Designing a minibinder against a cyanobacterial L,D-transpeptidase

A tryptophan on a helix of the target, an L,D-transpeptidase from Cyanobacteriota, distinguished this site: both a helix and a strand of the 71-residue starting minibinder touched it. All structures and binding changes here were computed, not measured in the lab.

Target sequence: MQLRSLLLTAALGLGALATVPVQAETSIQISLKDRYLTLLDDGQVIGKYPVAIGAPESPTPAGSYAVTKMDPQPVYHKKGKVIAPGPNNPVGVRYVAYVQIGTGEYAIHGTAWPNWVKLRAAVSLGCIRMLNSDVIQVYNRIKVGTPVVVTN

Starting binder: DEEEEEIAEEAAELLVEDMDFHGRPVIDLKITRVRRLPSDDPDERRFTIRYEAKLEATGETLFGVVELIVD

Co-folded model of the target and the binder:
């Protein structure tokens, strides 16, 4: 009998069987200073990804938000352009909204311009741009209601 | 310096492509200033880039700023 279950038995010995709280929650932290998105699971970092952010003249608003809408196959519609999800789509392959301020929706999404993301550029109208492969990894670990904390 | 020229050239190309795609094609785009910014991480080099872009449709000149991080 392997008593390495001392770690397990300490957790199991509490007898929280009547109410089993969800202990593992994902959350997103975005540093506007460092221009990284950090994905956490129960406080542990499980991913860290470069991002592009709002340009100095159209800054990404700092604050504590939560995922409001998720689209696994965003179609781009603007001024007669209809673009399928993918590497040629300005929002790339995934779209994750996290706040509405007035008529403006702020989101984490993919990109058609990965070089801006690799340069961690401040270039957008305020949304958070990710490499398409990275936003897929984040998308698969979150849900509506996942906290999104944006800091300077 | 050679890095500033390379960064300015890359930014200009990306900006022209980005603006054209968003329905704002430009006749001319000019990088007017590149400055290195302070960084807390000695392995990072941070730049602010000012540009002017003359819009094809109106002839109007727009002014803008982007920031980049190179490591």
């Amino acid at each position: 009998m392997q008593l390495r279950s001392l770690l397990l038995t300490a957790a199991l010995g509490l007898g929280a069987l009547a109410t089993v709280p969800v202990q593992a929650e994902t959350s997103i932290q975005i540093s506007l200073k460092d221009r990284y998105l950090t994905l956490l699971d129960d406080g542990q970092v499980i991913g860290k990804y470069p991002v592009a952010i709002g340009a100095p003249e159209s800054p990404t608003p700092a604050g504590s938000y939560a995922v409001t809408k998720m689209d696994p196959q965003p179609v781009y519609h603007k001024k007669g352009k209809v673009i399928a999800p993918g590497p040629n789509n300005p929002v790339g392959v995934r779209y994750v909204a996290y706040v509405q301020i007035g008529t403006g929706e702020y989101a984490i999404h993919g990109t058609a311009w990965p070089n801006w993301v690799k340069l961690r550029a401040a270039v957008s109208l305020g949304c958070i741009r990710m490499l398409n492969s990275d936003v897929i990894q984040v998308y698969n670990r979150i849900k509506v209601g996942t906290p999104v904390v944006v800091t300077n | 310096d050679e890095e500033e020229e390379e960064i300015a050239e890359e930014a200009a190309e990306l900006l022209v492509e980005d603006m054209d795609f968003h329905g704002r094609p430009v006749i001319d785009l000019k990088i007017t200033r590149v400055r290195r910014l302070p960084s807390d991480d000695p392995d990072e080099r941070r730049f602010t880039i000012r540009y002017e872009a003359k819009l094809e449709a109106t002839g109007e000149t727009l002014f803008g700023v982007v920031e980049l991080i190179v490591d």

That tryptophan, W116, met the binder's L14, L15 and D18 on helix 1 and L68 on strand 3. The same strand formed backbone hydrogen bonds with the target's L119 and A122. Each mutant was made from, and compared with, the current lead, initially the starting binder.

1. Think of L to I at position 14, I to T at position 69 and D to E at position 71 as a large predicted downgrade. Originally, L14 had rested against the target's N115 and W116, I69 against its R35 and R120, and D71 had paired with its R120. The mutant could not be placed reliably, so its contacts offered no explanation.

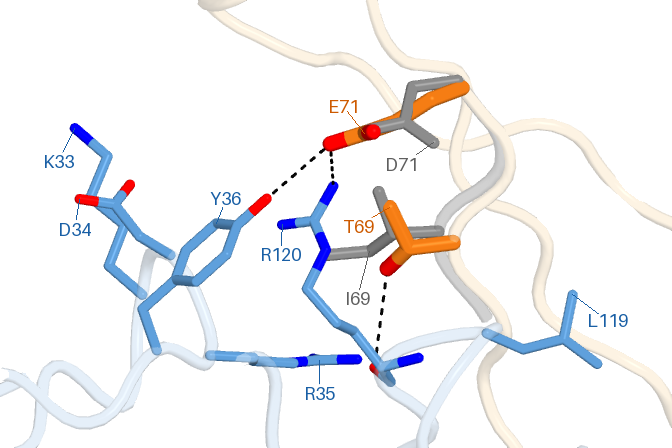
I to T at position 69 and D to E at position 71 near target R35 and R120, with old side chains gray, new ones orange and target residues blue. Each close-up shows one of several predicted models, with close polar atoms joined by dashes; some don't hold up in repeat predictions, and the text doesn't count them.

2. Predicted binding after H to Y at position 22 was about the same. On helix 1, histidine had grazed the target's Y76 and P90, while tyrosine grazed its K78 and R129. Neither ring made substantial contact, and the current lead stood.

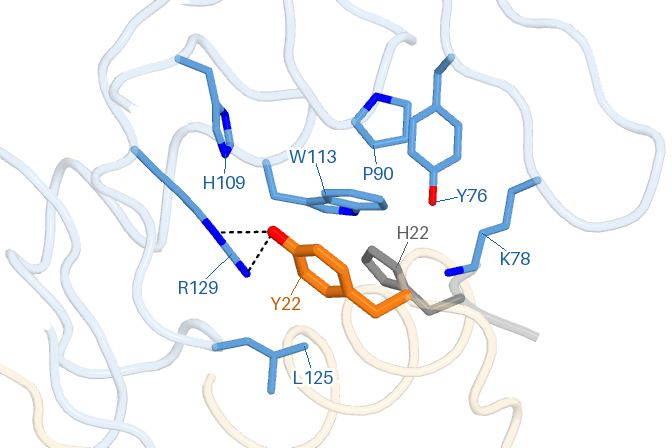
H to Y at position 22 near target Y76, K78, P90 and R129.

3. Introducing D to Q at position 18 and V to I at position 66 improved predicted binding. Glutamine kept the hydrogen bond to target W116, replaced a salt bridge to R129 with a hydrogen bond, and added packing against W113. On strand 3, isoleucine reached target W116 as well as V123. Extra reach at either position may have helped, and this mutant became the current lead.

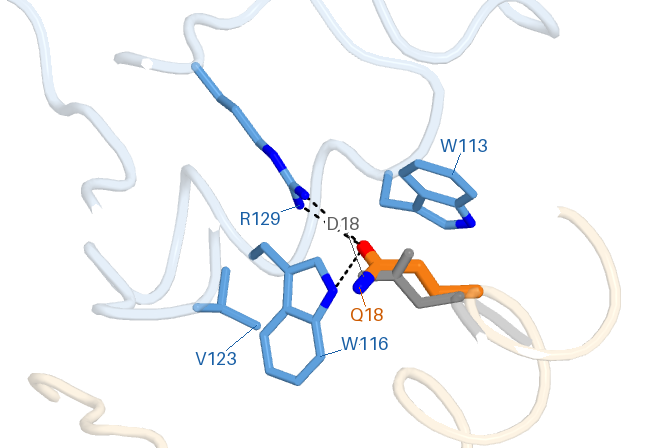
D to Q at position 18 near target W113, W116 and R129.

4. For predicted binding, E to D at position 67 with I to T at position 69 was highly detrimental. Both strand residues kept their backbone hydrogen bonds, and D67 still paired with target R35. However, position 67 lost packing against target P56, position 69 lost it against R35, and the binder's R46 lost its salt bridge to target D34. Backbone pairing apparently needed support from side-chain packing.

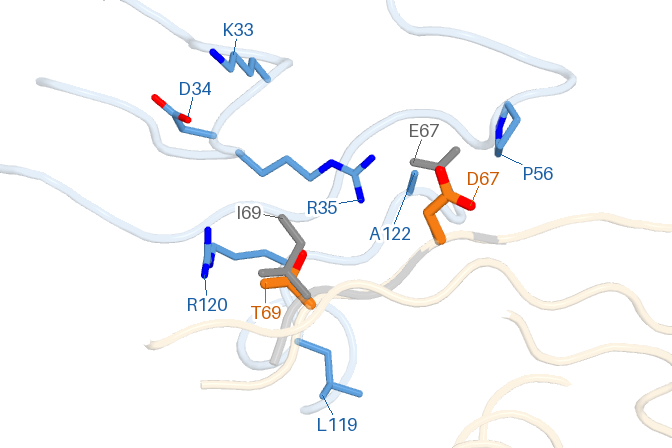
E to D at position 67 and I to T at position 69 near target R35, P56 and R120.

5. With A to Q at position 11 and G to H at position 23 installed, the binder was predicted to be far inferior. Q11 hardly engaged the target, whereas H23, in a loop, gained packing against its Y76, K78 and K81. Helix 1 contacts were rearranged: L15 gained target N115 and L119, but L14 lost N115 and W116. The new contacts may have come at the expense of the helix's fit.

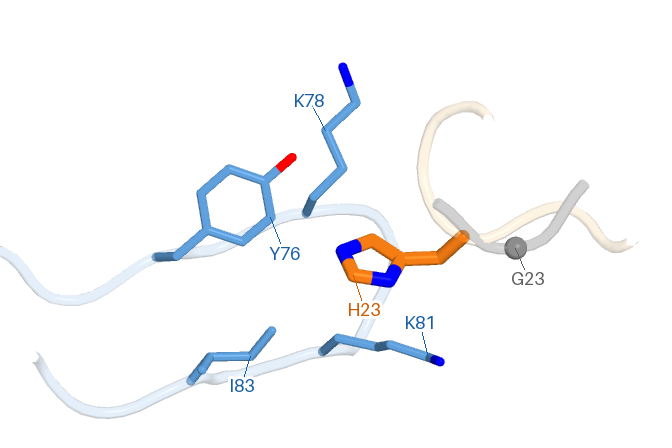
G to H at position 23 near target Y76, K78 and K81.

6. When we introduced E to P at position 10, L to Y at position 15 and I to F at position 66, we saw looser predicted binding. Both aromatics kept their predecessors' partners, while P10 made no steady contact and the binder's H22 lost target W113. Proline lacks a backbone amide hydrogen and may have disturbed helix 1, though its effect was not isolated.

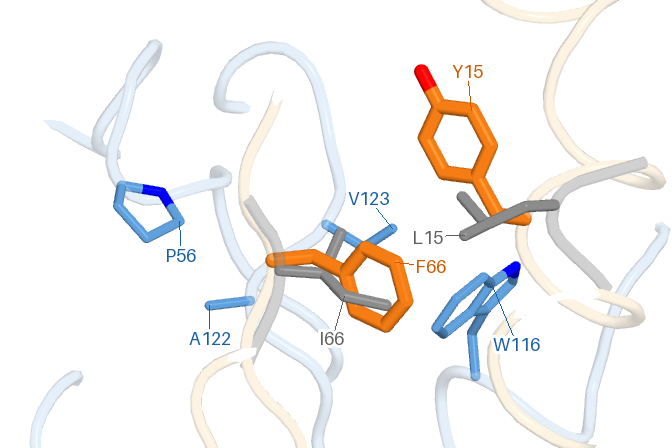
I to F at position 66 and L to Y at position 15 near target W116 and V123.

7. Think of Q to R at position 18 as a large downgrade to modelled binding. Arginine still lay against target W113, but lost the hydrogen bonds to W116 and R129 and brought a positive charge close to the latter. Repulsion and lost hydrogen bonds probably both contributed.

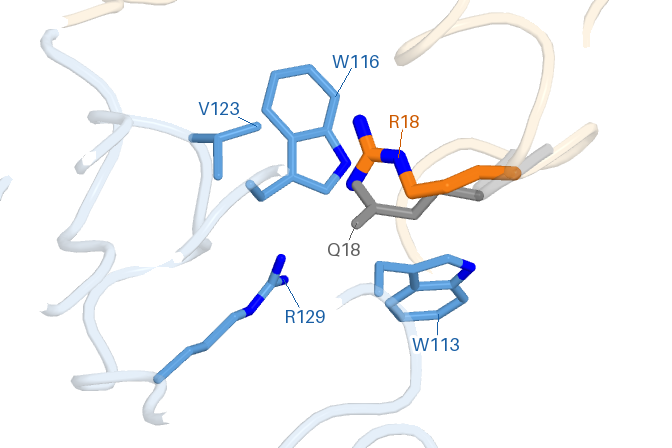
Q to R at position 18 near target W113, W116 and R129.

8. Predicted binding after F to M at position 21 was stronger, making this mutant the current lead. Methionine, on helix 1, touched the same target patch of I83, P90 and W113, while a backbone hydrogen bond to target K81 disappeared. The contacts did not explain the gain; perhaps a flexible chain fitted better than a rigid ring.

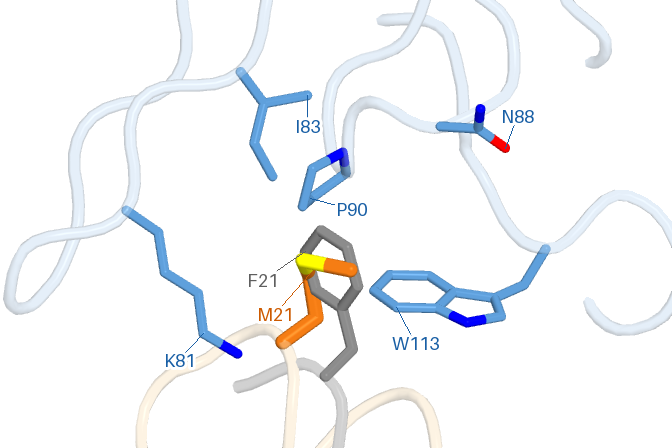
F to M at position 21 near target I83, P90 and W113.

9. Introducing L to K at position 15, G to L at position 64 and V to Q at position 70 gave a steep decline in predicted binding. Position 15 lost its packing against target W116, the binder shifted, and its Q18 lost the hydrogen bonds to target W116 and R129. Positions 64 and 70 had been peripheral, so charging a hydrophobic contact at 15 seemed the likeliest cause.

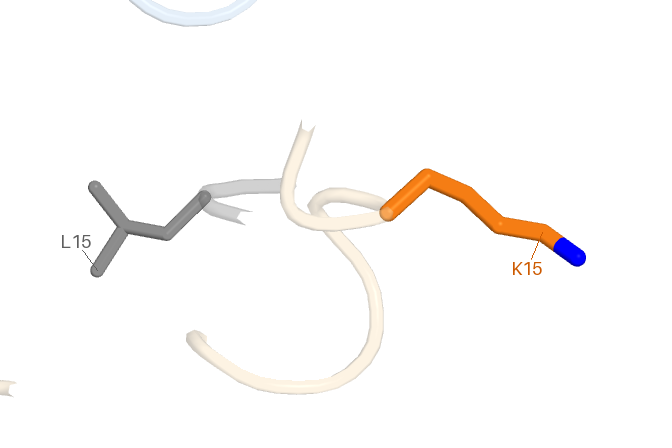
L to K at position 15, with the old binder overlaid on the new pose and no target residue near enough to draw.

10. For predicted binding, E to I at position 10 with G to R at position 64 was roughly neutral. Position 10 exchanged a hydrogen bond to target N115 for a light touch on L119, and position 64 still only brushed target E57. A new backbone hydrogen bond between binder V65 and target E57 may have compensated. Neither substitution was kept.

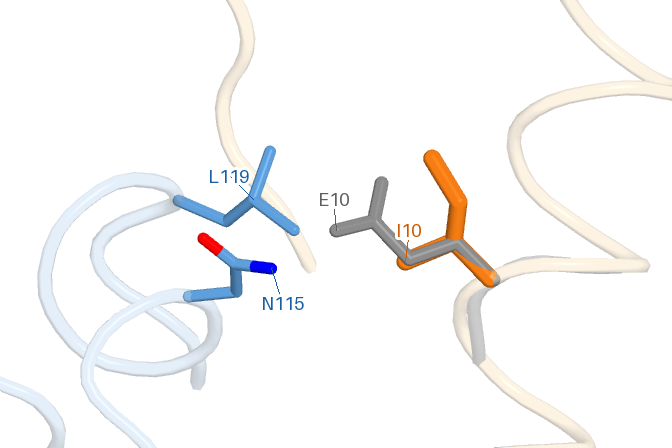
E to I at position 10 near target N115 and L119.

11. With I to L at position 66 and E to L at position 67 installed, the binder was predicted to be much inferior. No trustworthy pose emerged. Leucine could not have reproduced the salt bridge from binder E67 to target R35, although altered packing of position 66 against target W116 and V123 might also have mattered.

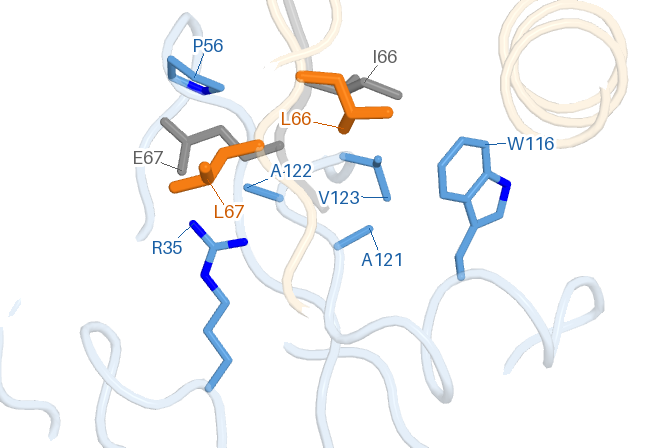
E to L at position 67 and I to L at position 66 near target R35, P56, W116 and V123.

12. When we introduced Q to G at position 18 and M to S at position 21, we saw much looser computed binding. Glycine gave up the hydrogen bonds to target W116 and R129, while serine kept target W113 but lost I83 and P90. These small residues probably left the surface underfilled.

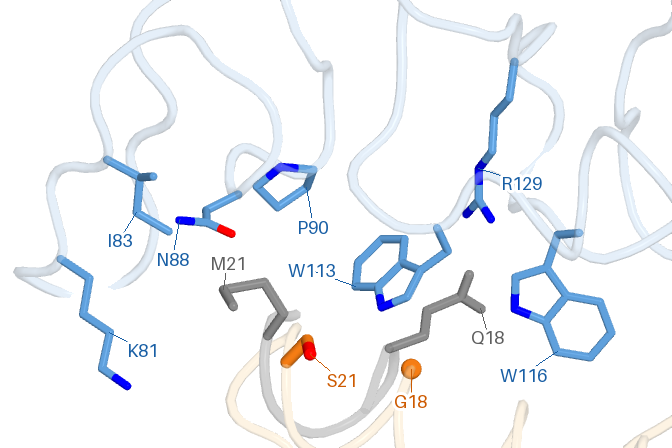
M to S at position 21 and Q to G at position 18 near target I83, P90, W113 and R129.

13. Think of Q to E at position 18, H to Y at position 22 and D to E at position 71 as about neutral for predicted binding. E18 formed a salt bridge with target R129, Y22 added packing against target Y76 and P90, and E71 kept the pairing with target R120. The added contacts brought no clear gain, possibly because burying a charge carries a cost, and the current lead stayed.

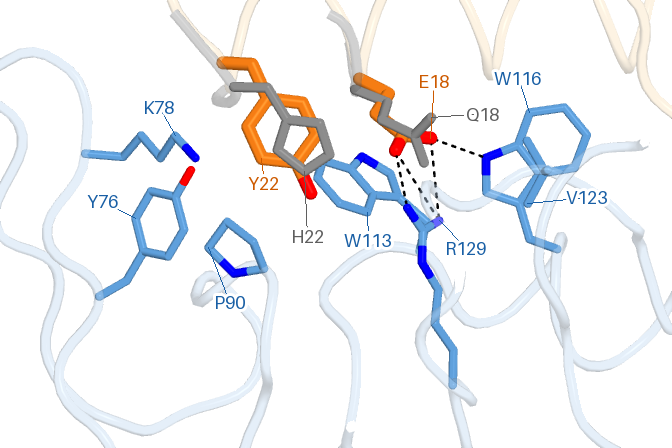
H to Y at position 22 and Q to E at position 18 near target Y76, W113 and R129.

14. Predicted binding after E to H at position 10 and E to A at position 17 was weaker. Histidine packed against target N115 instead of hydrogen bonding to it, and position 17 still only skimmed target W113. Because mutant 10 had tolerated losing that bond, the contacts did not readily explain this decline.

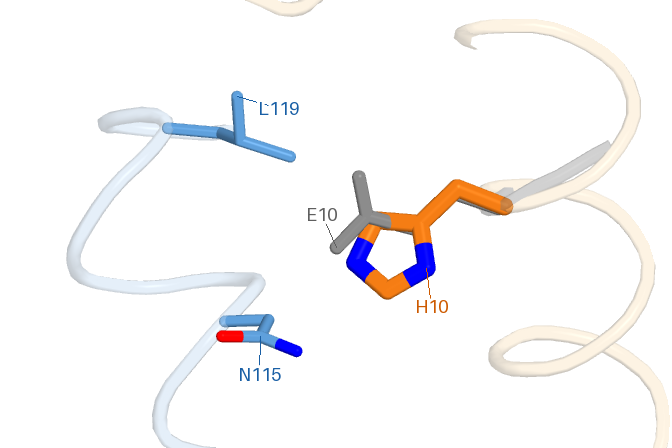
E to H at position 10 near target N115 and L119.

15. Introducing E to Y at position 17 and E to M at position 67 gave a large decline in predicted binding, with no dependable placement on the target. As in mutant 11, the acidic partner of target R35 was gone. That suggested a shared cause, although tyrosine could have contributed.

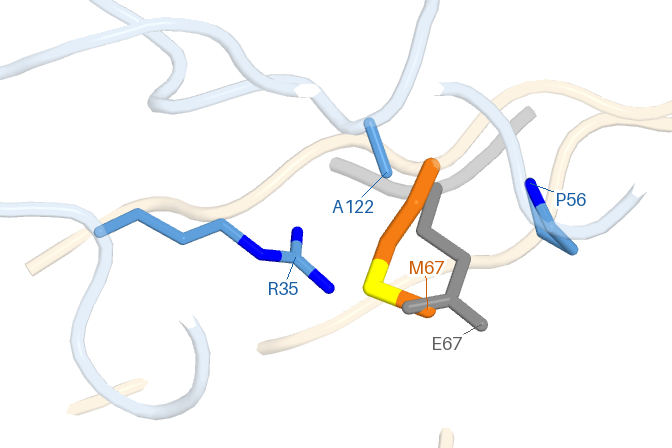
E to M at position 67, overlaid on the earlier pose, near target R35, P56 and A122.

16. For predicted binding, combining E to L at position 10, H to Y at position 22 and L to V at position 68 was beneficial, and all were kept. Histidine had packed against target W113; tyrosine added Y76, P90 and a hydrogen bond to R129. L10 lost the hydrogen bond to target N115, and V68 retained target L119 but released W116 and A121. Tyrosine plausibly helped, but mutants 2 and 13 had carried it without gain, so any benefit apparently depended on context.

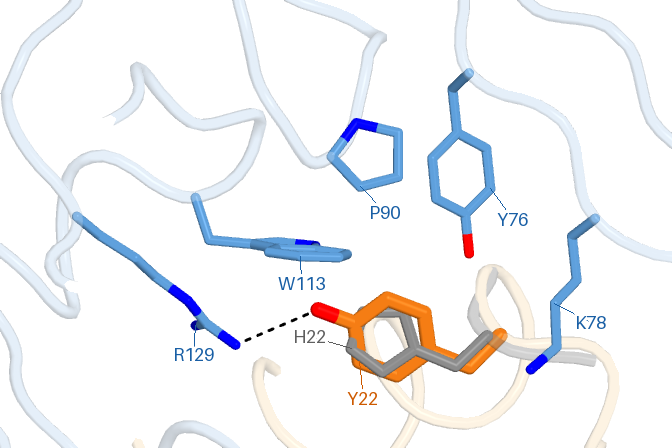
H to Y at position 22 near target Y76, P90, W113 and R129.

Mutant 16 was the best design overall, predicted to bind far better than the start. It carried the new residues L10, Q18, M21, Y22, I66 and V68.

Final binder: DEEEEEIAELAAELLVEQMDMYGRPVIDLKITRVRRLPSDDPDERRFTIRYEAKLEATGETLFGVIEVIVD

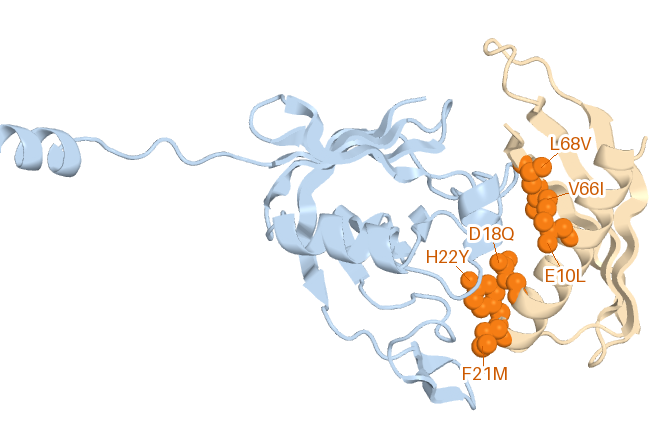
The final complex, with the target pale blue, the binder pale orange and the substituted side chains as orange spheres.

On the binder's helix 1, the predictions favored leucines at 14 and 15 against target W116, a hydrogen-bonding glutamine or perhaps glutamate at 18, methionine at 21 and, in suitable company, tyrosine at 22. On strand 3, they favored aliphatic side chains at 66, 68 and 69, and a glutamate at 67 long enough to reach both R35 and P56 of the target. They argued directly against arginine at 18, beside target R129. Combined substitutions also cautioned against proline in helix 1, charge at 15, tiny residues at 18 and 21, bulk at 23, shortening or neutralizing 67, and threonine at 69.